The target was ubiquitin from Vairimorpha, a small protein that cells attach to other proteins as a regulatory tag. The binder was an antibody Fv.

Target sequence: MNIKIKTLLGKDLDIEIDSGATVLDLKRSIELKEGIAVEQQKLVYNGRLLDNNADLLKNQNLQNRSVVHMVIALRGG

Starting design: VH: EVQLVESGGGLIQPGGSLRLSCAASGFTFTDHLDSWVRQAPGKGLEWVSVIRPNGKTYYADSVKGRFTISRDNSKNTLYLQMSSLRAEDTAVYYCARVNDSGEYYWGQGTMVTVSS VL: DIQMTQSPFTLSASVGDRVTITCRASQSVEYYLNWYQQKPGKAPKLLIYAAILLQSGVPSRFSGSESGTDFTLTISSLQPEDFATYYCQQMSSGPQTFGQGTKVEIK

Structure prediction before any mutation:
């Protein structure tokens, strides 16, 4: 499935991912494509943070063409 | 310490020109969006202008053609060039910065008074 | 331009009350919606960004929610320091318009 990632500044990223993937798999795909570490990714979908990396994306109701908003946490100091 | 500091405000006659500056310091550099927001005495917040990470600029209809936003990355400074000033431009002018990490900051503001 | 209709203009409340302030966008702004607190003579302070995310250092009694084009700022138990004016701002379009503001004052 194709997931659209939007940042706070409105940048669009297209992520192709397996339909059986986890939240961690999504974060790793973003890291591979954009270089943003998994630990820096806050993903907002359907009014909540996707905080449990072990959750299946389909159990979060993600499907093809879903839009997920990302906040990139700052590296300290 | 992270700071935005506005300067360049003052008293100016209608039709005059003024340049506001916003000095940014202490930011860990990433892509950012910089904006000017104003507040007339006793009134609400009004968005004025924005410069986006790619350099594109946008303006409120009330200031189009009279105000120009710009940014000097070597000085980490945002500018607002104001011309053809009117009484309704009287306000405190704030600069603001936001990035994709949710780092949101506002300056303390600089007062612009346009009066005969 | 996207209009932000904020209500109420003025709200009288007591310490400990649950306070709810709403903004309605004239068209979709997705999650590009901020809430600010402003006290007289001070710059606005960000409370909520991305409609639902609490800014660092903001007390957990503040929360944001959305339903379509309706956005809500909630203060679960009002404190003395929360008497201020609150603004919403959409960041979805080029013009980044504000609501008219809500003054929360002591009853």
């Amino acid at each position: 499935m194709n997931i659209k990632i939007k940042t706070l500044l409105g940048k669009d990223l297209d992520i192709e991912i397996d339909s059986g993937a986890t939240v961690l798999d999504l974060k790793r795909s973003i890291e591979l494509k954009e270089g943003i570490a998994v630990e820096q990714q806050k993903l907002v979908y359907n009014g909540r943070l996707l905080d449990n990396n072990a959750d299946l994306l389909k159990n979060q109701n993600l499907q093809n063409r879903s839009v997920v908003h990302m906040v990139i946490a700052l590296r300290g100091g | 310490e992270v700071q935005l500091v506005e300067s360049g405000g003052g008293l100016i006659q209608p039709g005059g020109s003024l340049r506001l500056s916003c000095a940014a310091s202490g930011f860990t550099f990433t892509d950012h969006l910089d904006s000017w927001v104003r507040q007339a005495p006793g009134k609400g917040l009004e968005w004025v202008s924005v410069i986006r990470p790619n350099g594109k600029t946008y303006y409120a209809d009330s200031v189009k053609g009279r105000f120009t936003i710009s940014r000097d990355n070597s000085k980490n400074t945002l500018y607002l060039q104001m011309s053809s000033l009117r009484a309704e431009d009287t306000a405190v002018y704030y600069c603001a910065r936001v990035n994709d990490s949710g780092e949101y900051y506002w300056g303390q503001g600089t007062m612009v008074t346009v009066s005969s | 331009d996207i209009q932000m209709t904020q209500s109420p203009f003025t709200l009288s409340a007591s310490v400990g009350d649950r306070v709810t302030i709403t903004c309605r966008a004239s068209q979709s702004v997705e999650y590009y919606l901020n809430w600010y607190q402003q006290k007289p003579g001070k710059a606005p302070k960000l409370l909520i960004y991305a409609a639902i995310l609490l800014q660092s250092g903001v007390p957990s009694r503040f929360s944001g929610s959305e339903s379509g084009t309706d956005f809500t700022l909630t203060i679960s138990s009002l404190q003395p320091e929360d008497f201020a004016t609150y603004y919403c701002q959409q960041m979805s379009s080029g013009p980044q318009t504000f609501g008219q503001g809500t003054k929360v004052e002591i009853k």

The site spanned the strands bearing Lys6, Val44, His69 and Val71 and adjacent loops, including that of Leu8 and Leu9. Antibody residues carry H: (heavy) or L: (light) and are numbered sequentially along each chain; unprefixed residues belong to the target. Every structure and binding outcome here was predicted by modelling rather than measured. Each mutant was compared with the baseline, the best design up to that point.

## L:Leu53→Trp

In CDR-L2, L:Leu53 rested against Val44 and Leu49. Against the target, the L:Leu53→Trp form was predicted to perform far worse than the baseline. No reliable binding arrangement emerged, so overcrowding by the indole ring was only a tentative explanation.

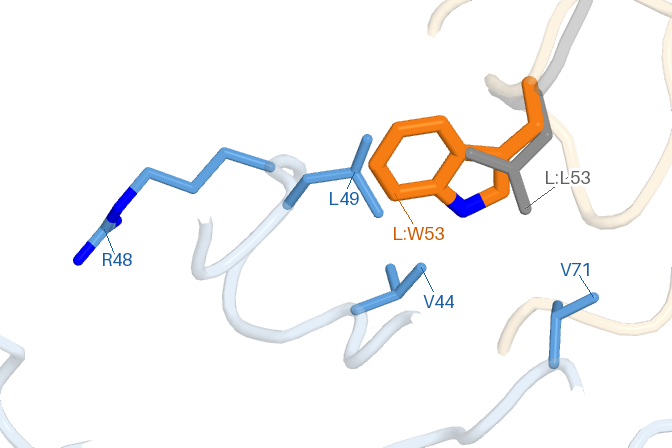
L:Leu53→Trp is superimposed on the earlier pose near Val44, Arg48, Leu49 and Val71, with the old side chain gray, the new one orange and target residues blue. Each close-up shows one of several predicted models, with close polar atoms joined by dashes; some don't hold up in repeat predictions, and the text doesn't count them.

## H:Asp31→Glu

H:Asp31, in CDR-H1, only grazed Leu9. The complex bearing H:Asp31→Glu was predicted to be about as tight as the baseline's. Glutamate kept both the charge and the marginal contact, so its extra length apparently mattered little. Aspartate was retained.

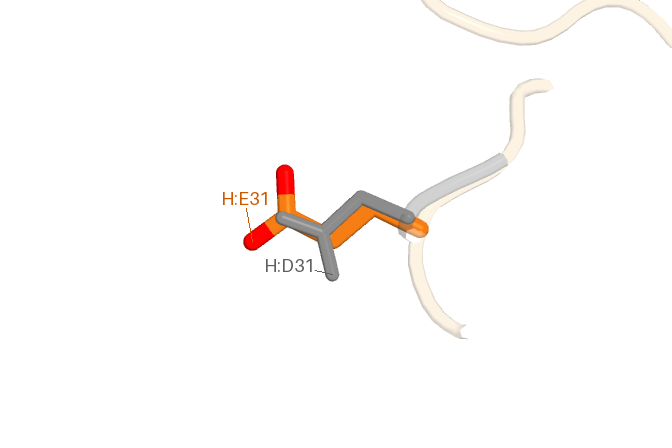
H:Asp31→Glu is shown with no target residue near enough to draw.

## L:Ser93→Asn

L:Ser93, in CDR-L3, had no persistent contact with ubiquitin. With L:Ser93→Asn, predicted binding was enhanced, and this mutant became the baseline. Asparagine also made no lasting contact, leaving the gain unexplained by the interface.

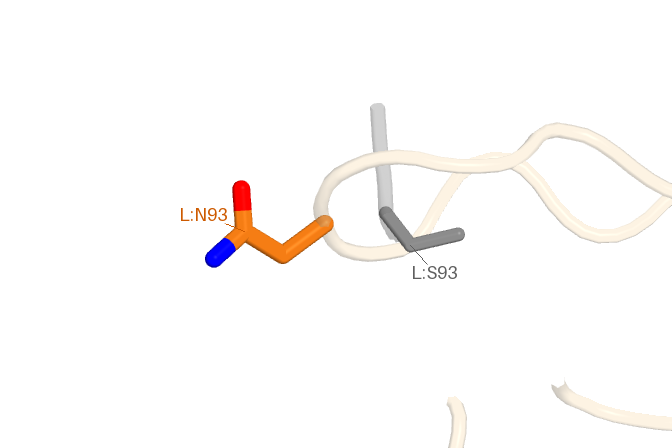
L:Ser93→Asn is shown with no target residue within drawing range.

## L:Tyr32→Phe

L:Tyr32, in CDR-L1, hydrogen-bonded to the Thr7 backbone and lay against Leu8 and His69. The L:Tyr32→Phe form performed worse than the baseline in the model. Phenylalanine kept that packing and reached Lys6, but lacked the hydroxyl needed for the hydrogen bond, whose loss probably explained the decline.

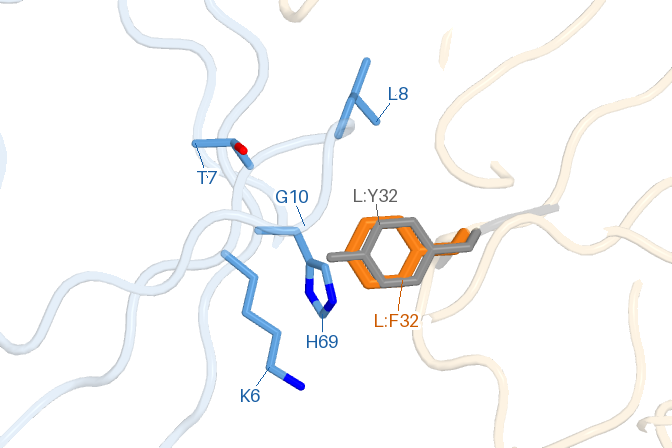
L:Tyr32→Phe is shown beside Lys6, Thr7, Leu8 and His69.

## L:Leu53→Phe

In the current baseline, L:Leu53 touched Val44 and Val71. The complex bearing L:Leu53→Phe was expected to be far looser. The ring added contacts with Lys42 and Leu49, while neighbouring L:Ile52 lost Arg48. As with tryptophan, aromatic bulk seemed to fit poorly, even though phenylalanine touched more of the target.

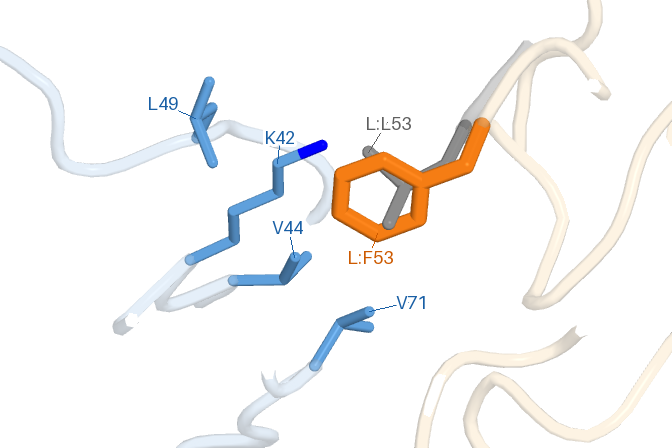
L:Leu53→Phe is shown among Lys42, Val44, Leu49 and Val71.

## H:Gly102→Ala

H:Gly102, in CDR-H3, brushed Leu8. With H:Gly102→Ala, computed binding was enhanced, and the replacement was carried forward. Alanine lightly touched Val71 as well as Leu8, although H:Asp100 lost its packing on Ile72. The methyl group may have filled a small hydrophobic gap or restrained the loop.

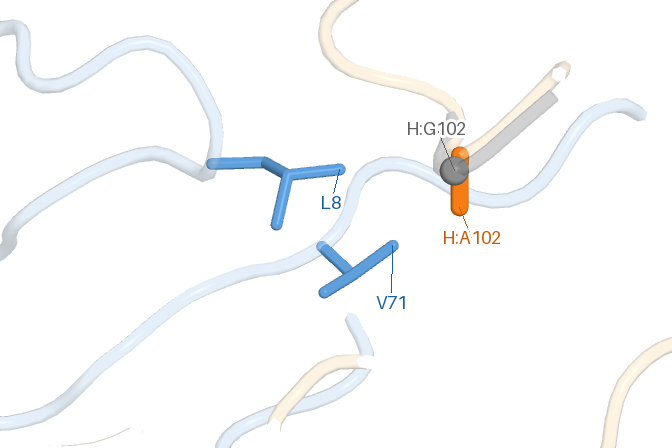
H:Gly102→Ala is shown near Leu8 and Val71.

## H:Leu33→Glu/H:Val98→Asn

H:Leu33, in CDR-H1, lay against Leu9, and H:Val98, in CDR-H3, grazed Leu8 and Leu9. The H:Leu33→Glu/H:Val98→Asn form was predicted to outperform the baseline and took its place. H:Glu33 still packed against Leu9, while H:Asn98 just reached it. Elsewhere, H:Asp31 and H:Asp100 gained salt bridges to Lys11. This charge pairing plausibly supplied the benefit, but neither replacement could be credited alone.

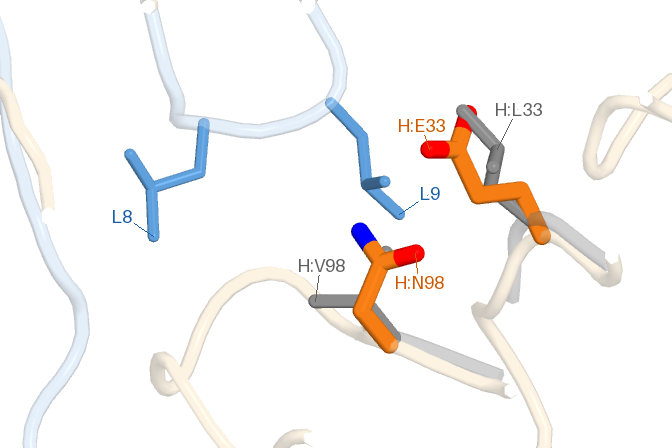
H:Leu33→Glu/H:Val98→Asn is shown beside Leu8 and Leu9.

## L:Tyr31→Arg

L:Tyr31, in CDR-L1, contacted Val44, Gly47 and His69 and hydrogen-bonded to the Gly47 backbone. The modelled complex bearing L:Tyr31→Arg was looser than the baseline's. Arginine instead lay against Leu9 and Gly10, hydrogen-bonding to the Leu8 backbone and, through its own backbone, to His69. L:Glu30 lost Lys6 and His69, and L:Tyr32 lost its bond to Thr7. New packing by H:Pro53 on Leu9 and L:Ile52 on Leu49 apparently could not compensate for the rearrangement.

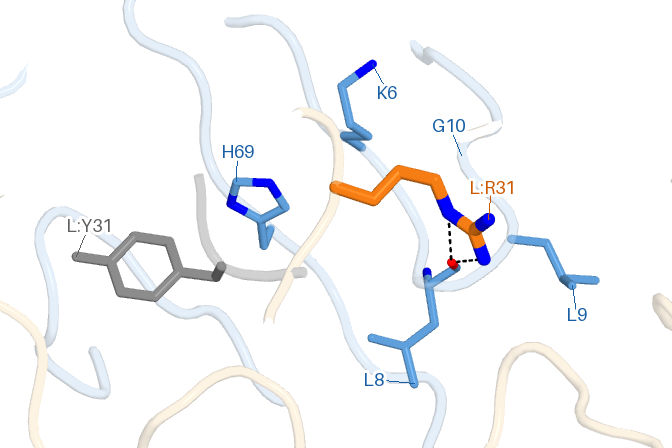
L:Tyr31→Arg is shown near Lys6, Leu8, Leu9, Gly10 and His69, with the old binder superimposed on the new pose.

## L:Tyr49→His

The framework residue L:Tyr49 hydrogen-bonded to Lys42 and touched Val71. With L:Tyr49→His, predicted binding was essentially preserved. Histidine kept Val71 but lost the hydrogen bond, while L:Leu53 gained contact with Val71. The bond was perhaps dispensable, or offset by that packing. Tyrosine stayed in the baseline.

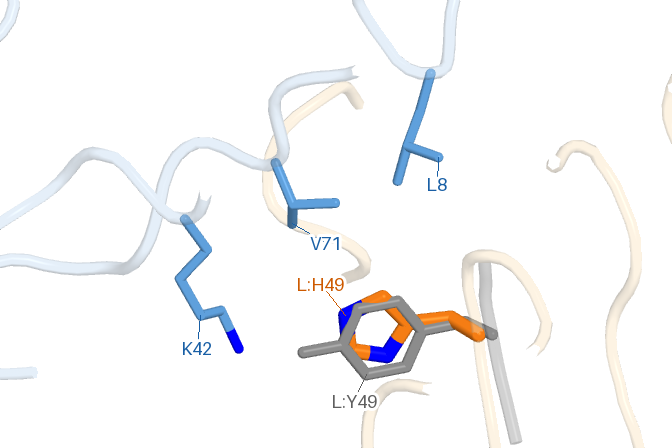
L:Tyr49→His is shown with Leu8, Lys42 and Val71.

## H:Glu33→Tyr/L:Glu30→His

H:Glu33 packed against Leu9, while L:Glu30, in CDR-L1, formed a salt bridge with Lys6 and touched His69. The H:Glu33→Tyr/L:Glu30→His form was computed to perform far worse than the baseline. L:His30 kept His69 but lost the salt bridge. H:Tyr33 stayed against Leu9 and hydrogen-bonded to its backbone, while H:Arg52 lost its own bond there. Either disturbance could have contributed.

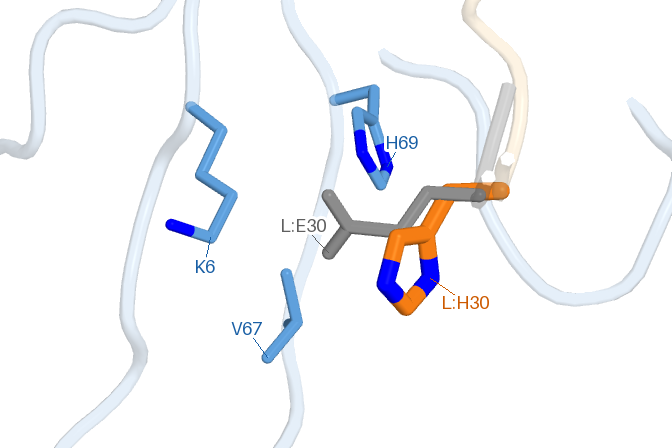
The L:Glu30→His replacement is shown near Lys6, Val67 and His69.

## H:Glu33→Val/L:Glu30→Leu

The same glutamates, facing Leu9 and Lys6/His69 respectively, were next exchanged for aliphatic residues. The complex bearing H:Glu33→Val/L:Glu30→Leu was predicted to be looser than the baseline's. H:Val33 still touched Leu9, and L:Leu30 lay against Lys6 and His69 without pairing charges. Both double mutants thus lost the Lys6 salt bridge, a plausible shared cause, although neither separated it from the change at H:Glu33.

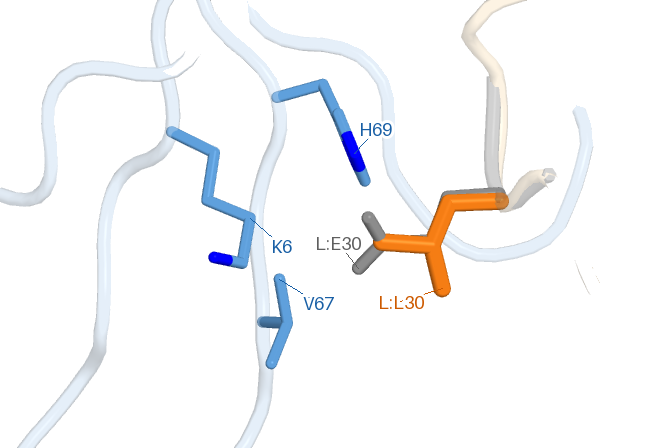
The L:Glu30→Leu replacement is shown beside Lys6, Val67 and His69.

## L:Tyr31→Trp

L:Tyr31 bridged Val44 and His69 while bonding to the Gly47 backbone. With L:Tyr31→Trp, modelled binding was greatly diminished. Tryptophan spread across Thr7, Leu8, Val44, His69, Met70 and Val71 and hydrogen-bonded to His69, but left Gly47. L:Tyr32 lost His69, and L:Ile52 lost Val44. Like arginine, it seemed to sacrifice the Gly47 anchor and unsettle its neighbours.

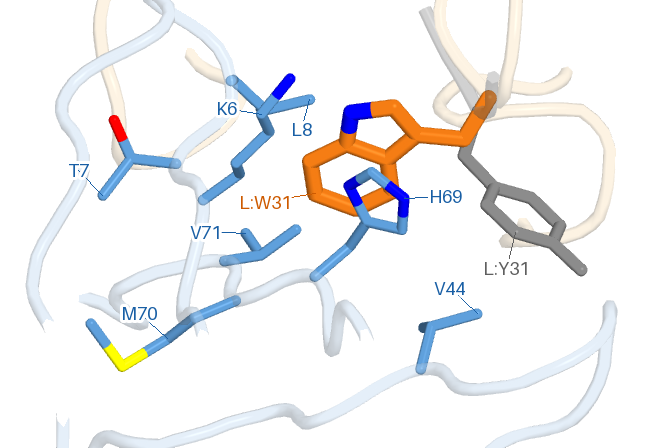
L:Tyr31→Trp is shown among Thr7, Leu8, Val44, His69, Met70 and Val71.

## H:Asn99→Leu

H:Asn99, in CDR-H3, only skimmed Leu8 and Leu9. The H:Asn99→Leu form was predicted to perform far worse than the baseline. Leucine made the same faint contacts, yet H:Asp31 and H:Asp100 lost their salt bridges to Lys11, and H:Ser101 lost its hydrogen bond to the Ile72 backbone. Asparagine may therefore have supported the loop's shape.

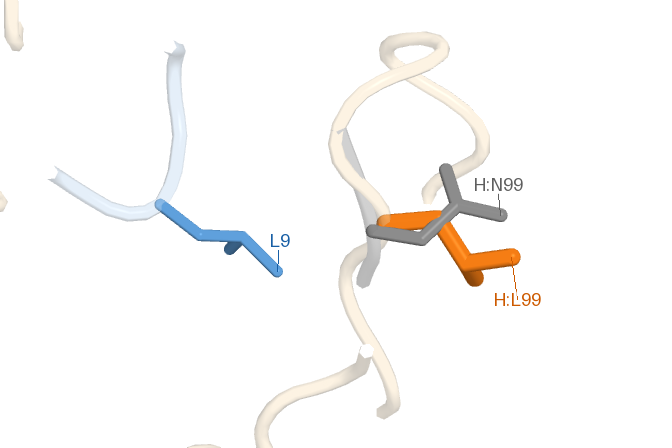
H:Asn99→Leu is shown near Leu9.

## H:Arg52→Phe/H:Asn99→Met

H:Arg52, in CDR-H2, hydrogen-bonded to the Leu9 backbone, while H:Asn99 lay at the fringe of Leu8 and Leu9. The complex bearing H:Arg52→Phe/H:Asn99→Met was expected to be far looser than the baseline's. Its geometry was too uncertain to assign contacts. A phenyl ring cannot donate arginine's hydrogen bond, but the two replacements' effects could not be separated here.

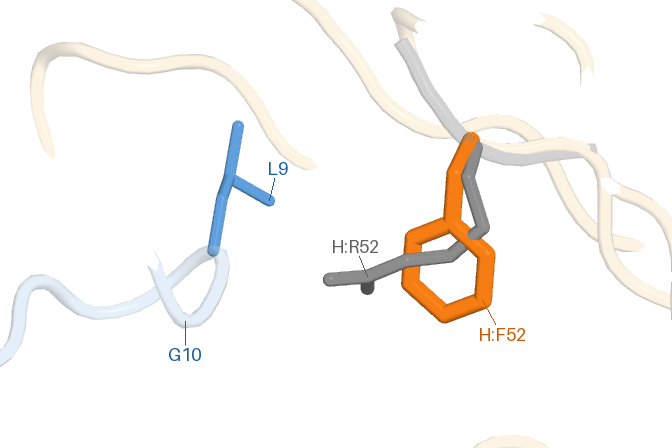
The H:Arg52→Phe replacement is superimposed on the earlier pose near Leu9 and Gly10.

## H:Asn99→Met

H:Asn99, with its slight contacts to Leu8 and Leu9, was then replaced alone. With H:Asn99→Met, predicted binding was greatly diminished. Methionine still grazed both leucines, but H:Asp100 lost its Thr7 packing and Lys11 salt bridge, and H:Ser101 its bond to Ile72. The resemblance to the leucine mutant suggested that hydrophobic residues here distorted CDR-H3. This replacement could also have accounted for the preceding result, leaving the cost of H:Arg52→Phe unknown.

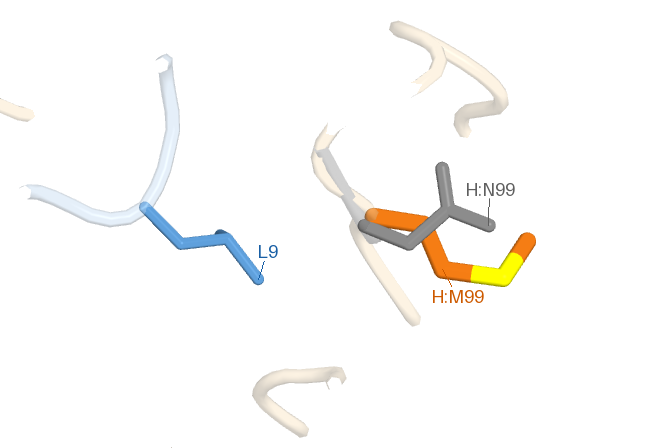
H:Asn99→Met is shown beside Leu9.

## L:Leu53→Arg

L:Leu53 sat against Val44 and Leu49. The L:Leu53→Arg form performed far worse than the baseline in the model. Arginine kept both contacts, but the Lys11 salt bridges and the bond from L:Tyr49 to Lys42 disappeared. Positive charge may have been unwelcome here, although the aromatic results pointed to excess size as the common problem.

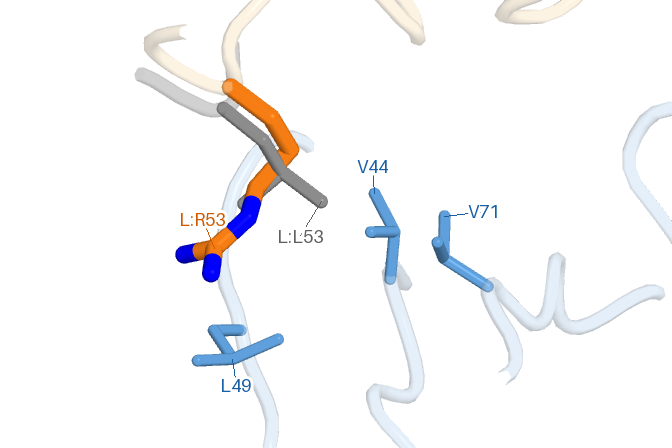
L:Leu53→Arg is shown near Val44, Leu49 and Val71.

## What the predictions favored

The best design combined L:Ser93→Asn, H:Gly102→Ala and H:Leu33→Glu/H:Val98→Asn. It was predicted to bind far better than the starting Fv, with a confidently modelled interface.

Final design: VH: EVQLVESGGGLIQPGGSLRLSCAASGFTFTDHEDSWVRQAPGKGLEWVSVIRPNGKTYYADSVKGRFTISRDNSKNTLYLQMSSLRAEDTAVYYCARNNDSAEYYWGQGTMVTVSS VL: DIQMTQSPFTLSASVGDRVTITCRASQSVEYYLNWYQQKPGKAPKLLIYAAILLQSGVPSRFSGSESGTDFTLTISSLQPEDFATYYCQQMSNGPQTFGQGTKVEIK

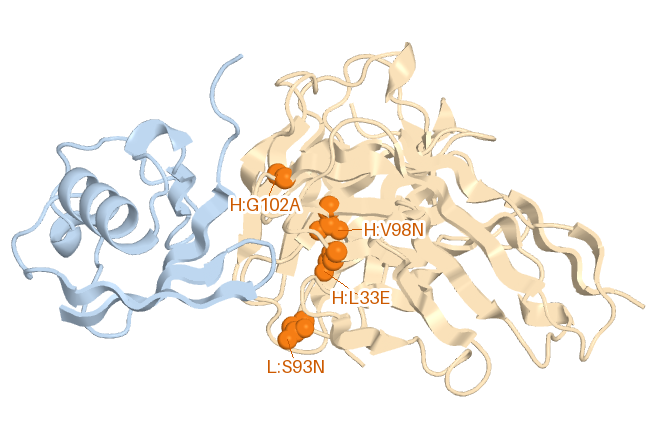
The final complex is shown with the target pale blue, the binder pale orange and side chains differing from the start as orange spheres.

The predictions favored acidic partners for the target's lysines: L:Glu30 for Lys6, and H:Asp31 and H:Asp100 for Lys11. H:Asp100 also engaged Thr7 and the backbones of Leu8, Leu9 and Ile72, while H:Arg52 and H:Ser101 bonded to the Leu9 and Ile72 backbones respectively, though none of these three was replaced alone. Tyrosines at L:31 and L:32 suited the surface around His69, combining ring packing with hydrogen bonds to the Gly47 and Thr7 backbones. Val44 and Leu49 were best met by a modest aliphatic residue at L:53, whereas L:49 tolerated histidine.

At the margins, the models preferred alanine at H:102, asparagine at L:93 and H:99, and the pairing of H:Glu33 with H:Asn98. They disfavored aromatic or basic bulk at L:53, hydrophobic residues at H:99, removal of the L:Glu30 and H:Glu33 charges together, and replacements that gave up the CDR-L1 tyrosines' hydrogen bonds, even in exchange for broader contact.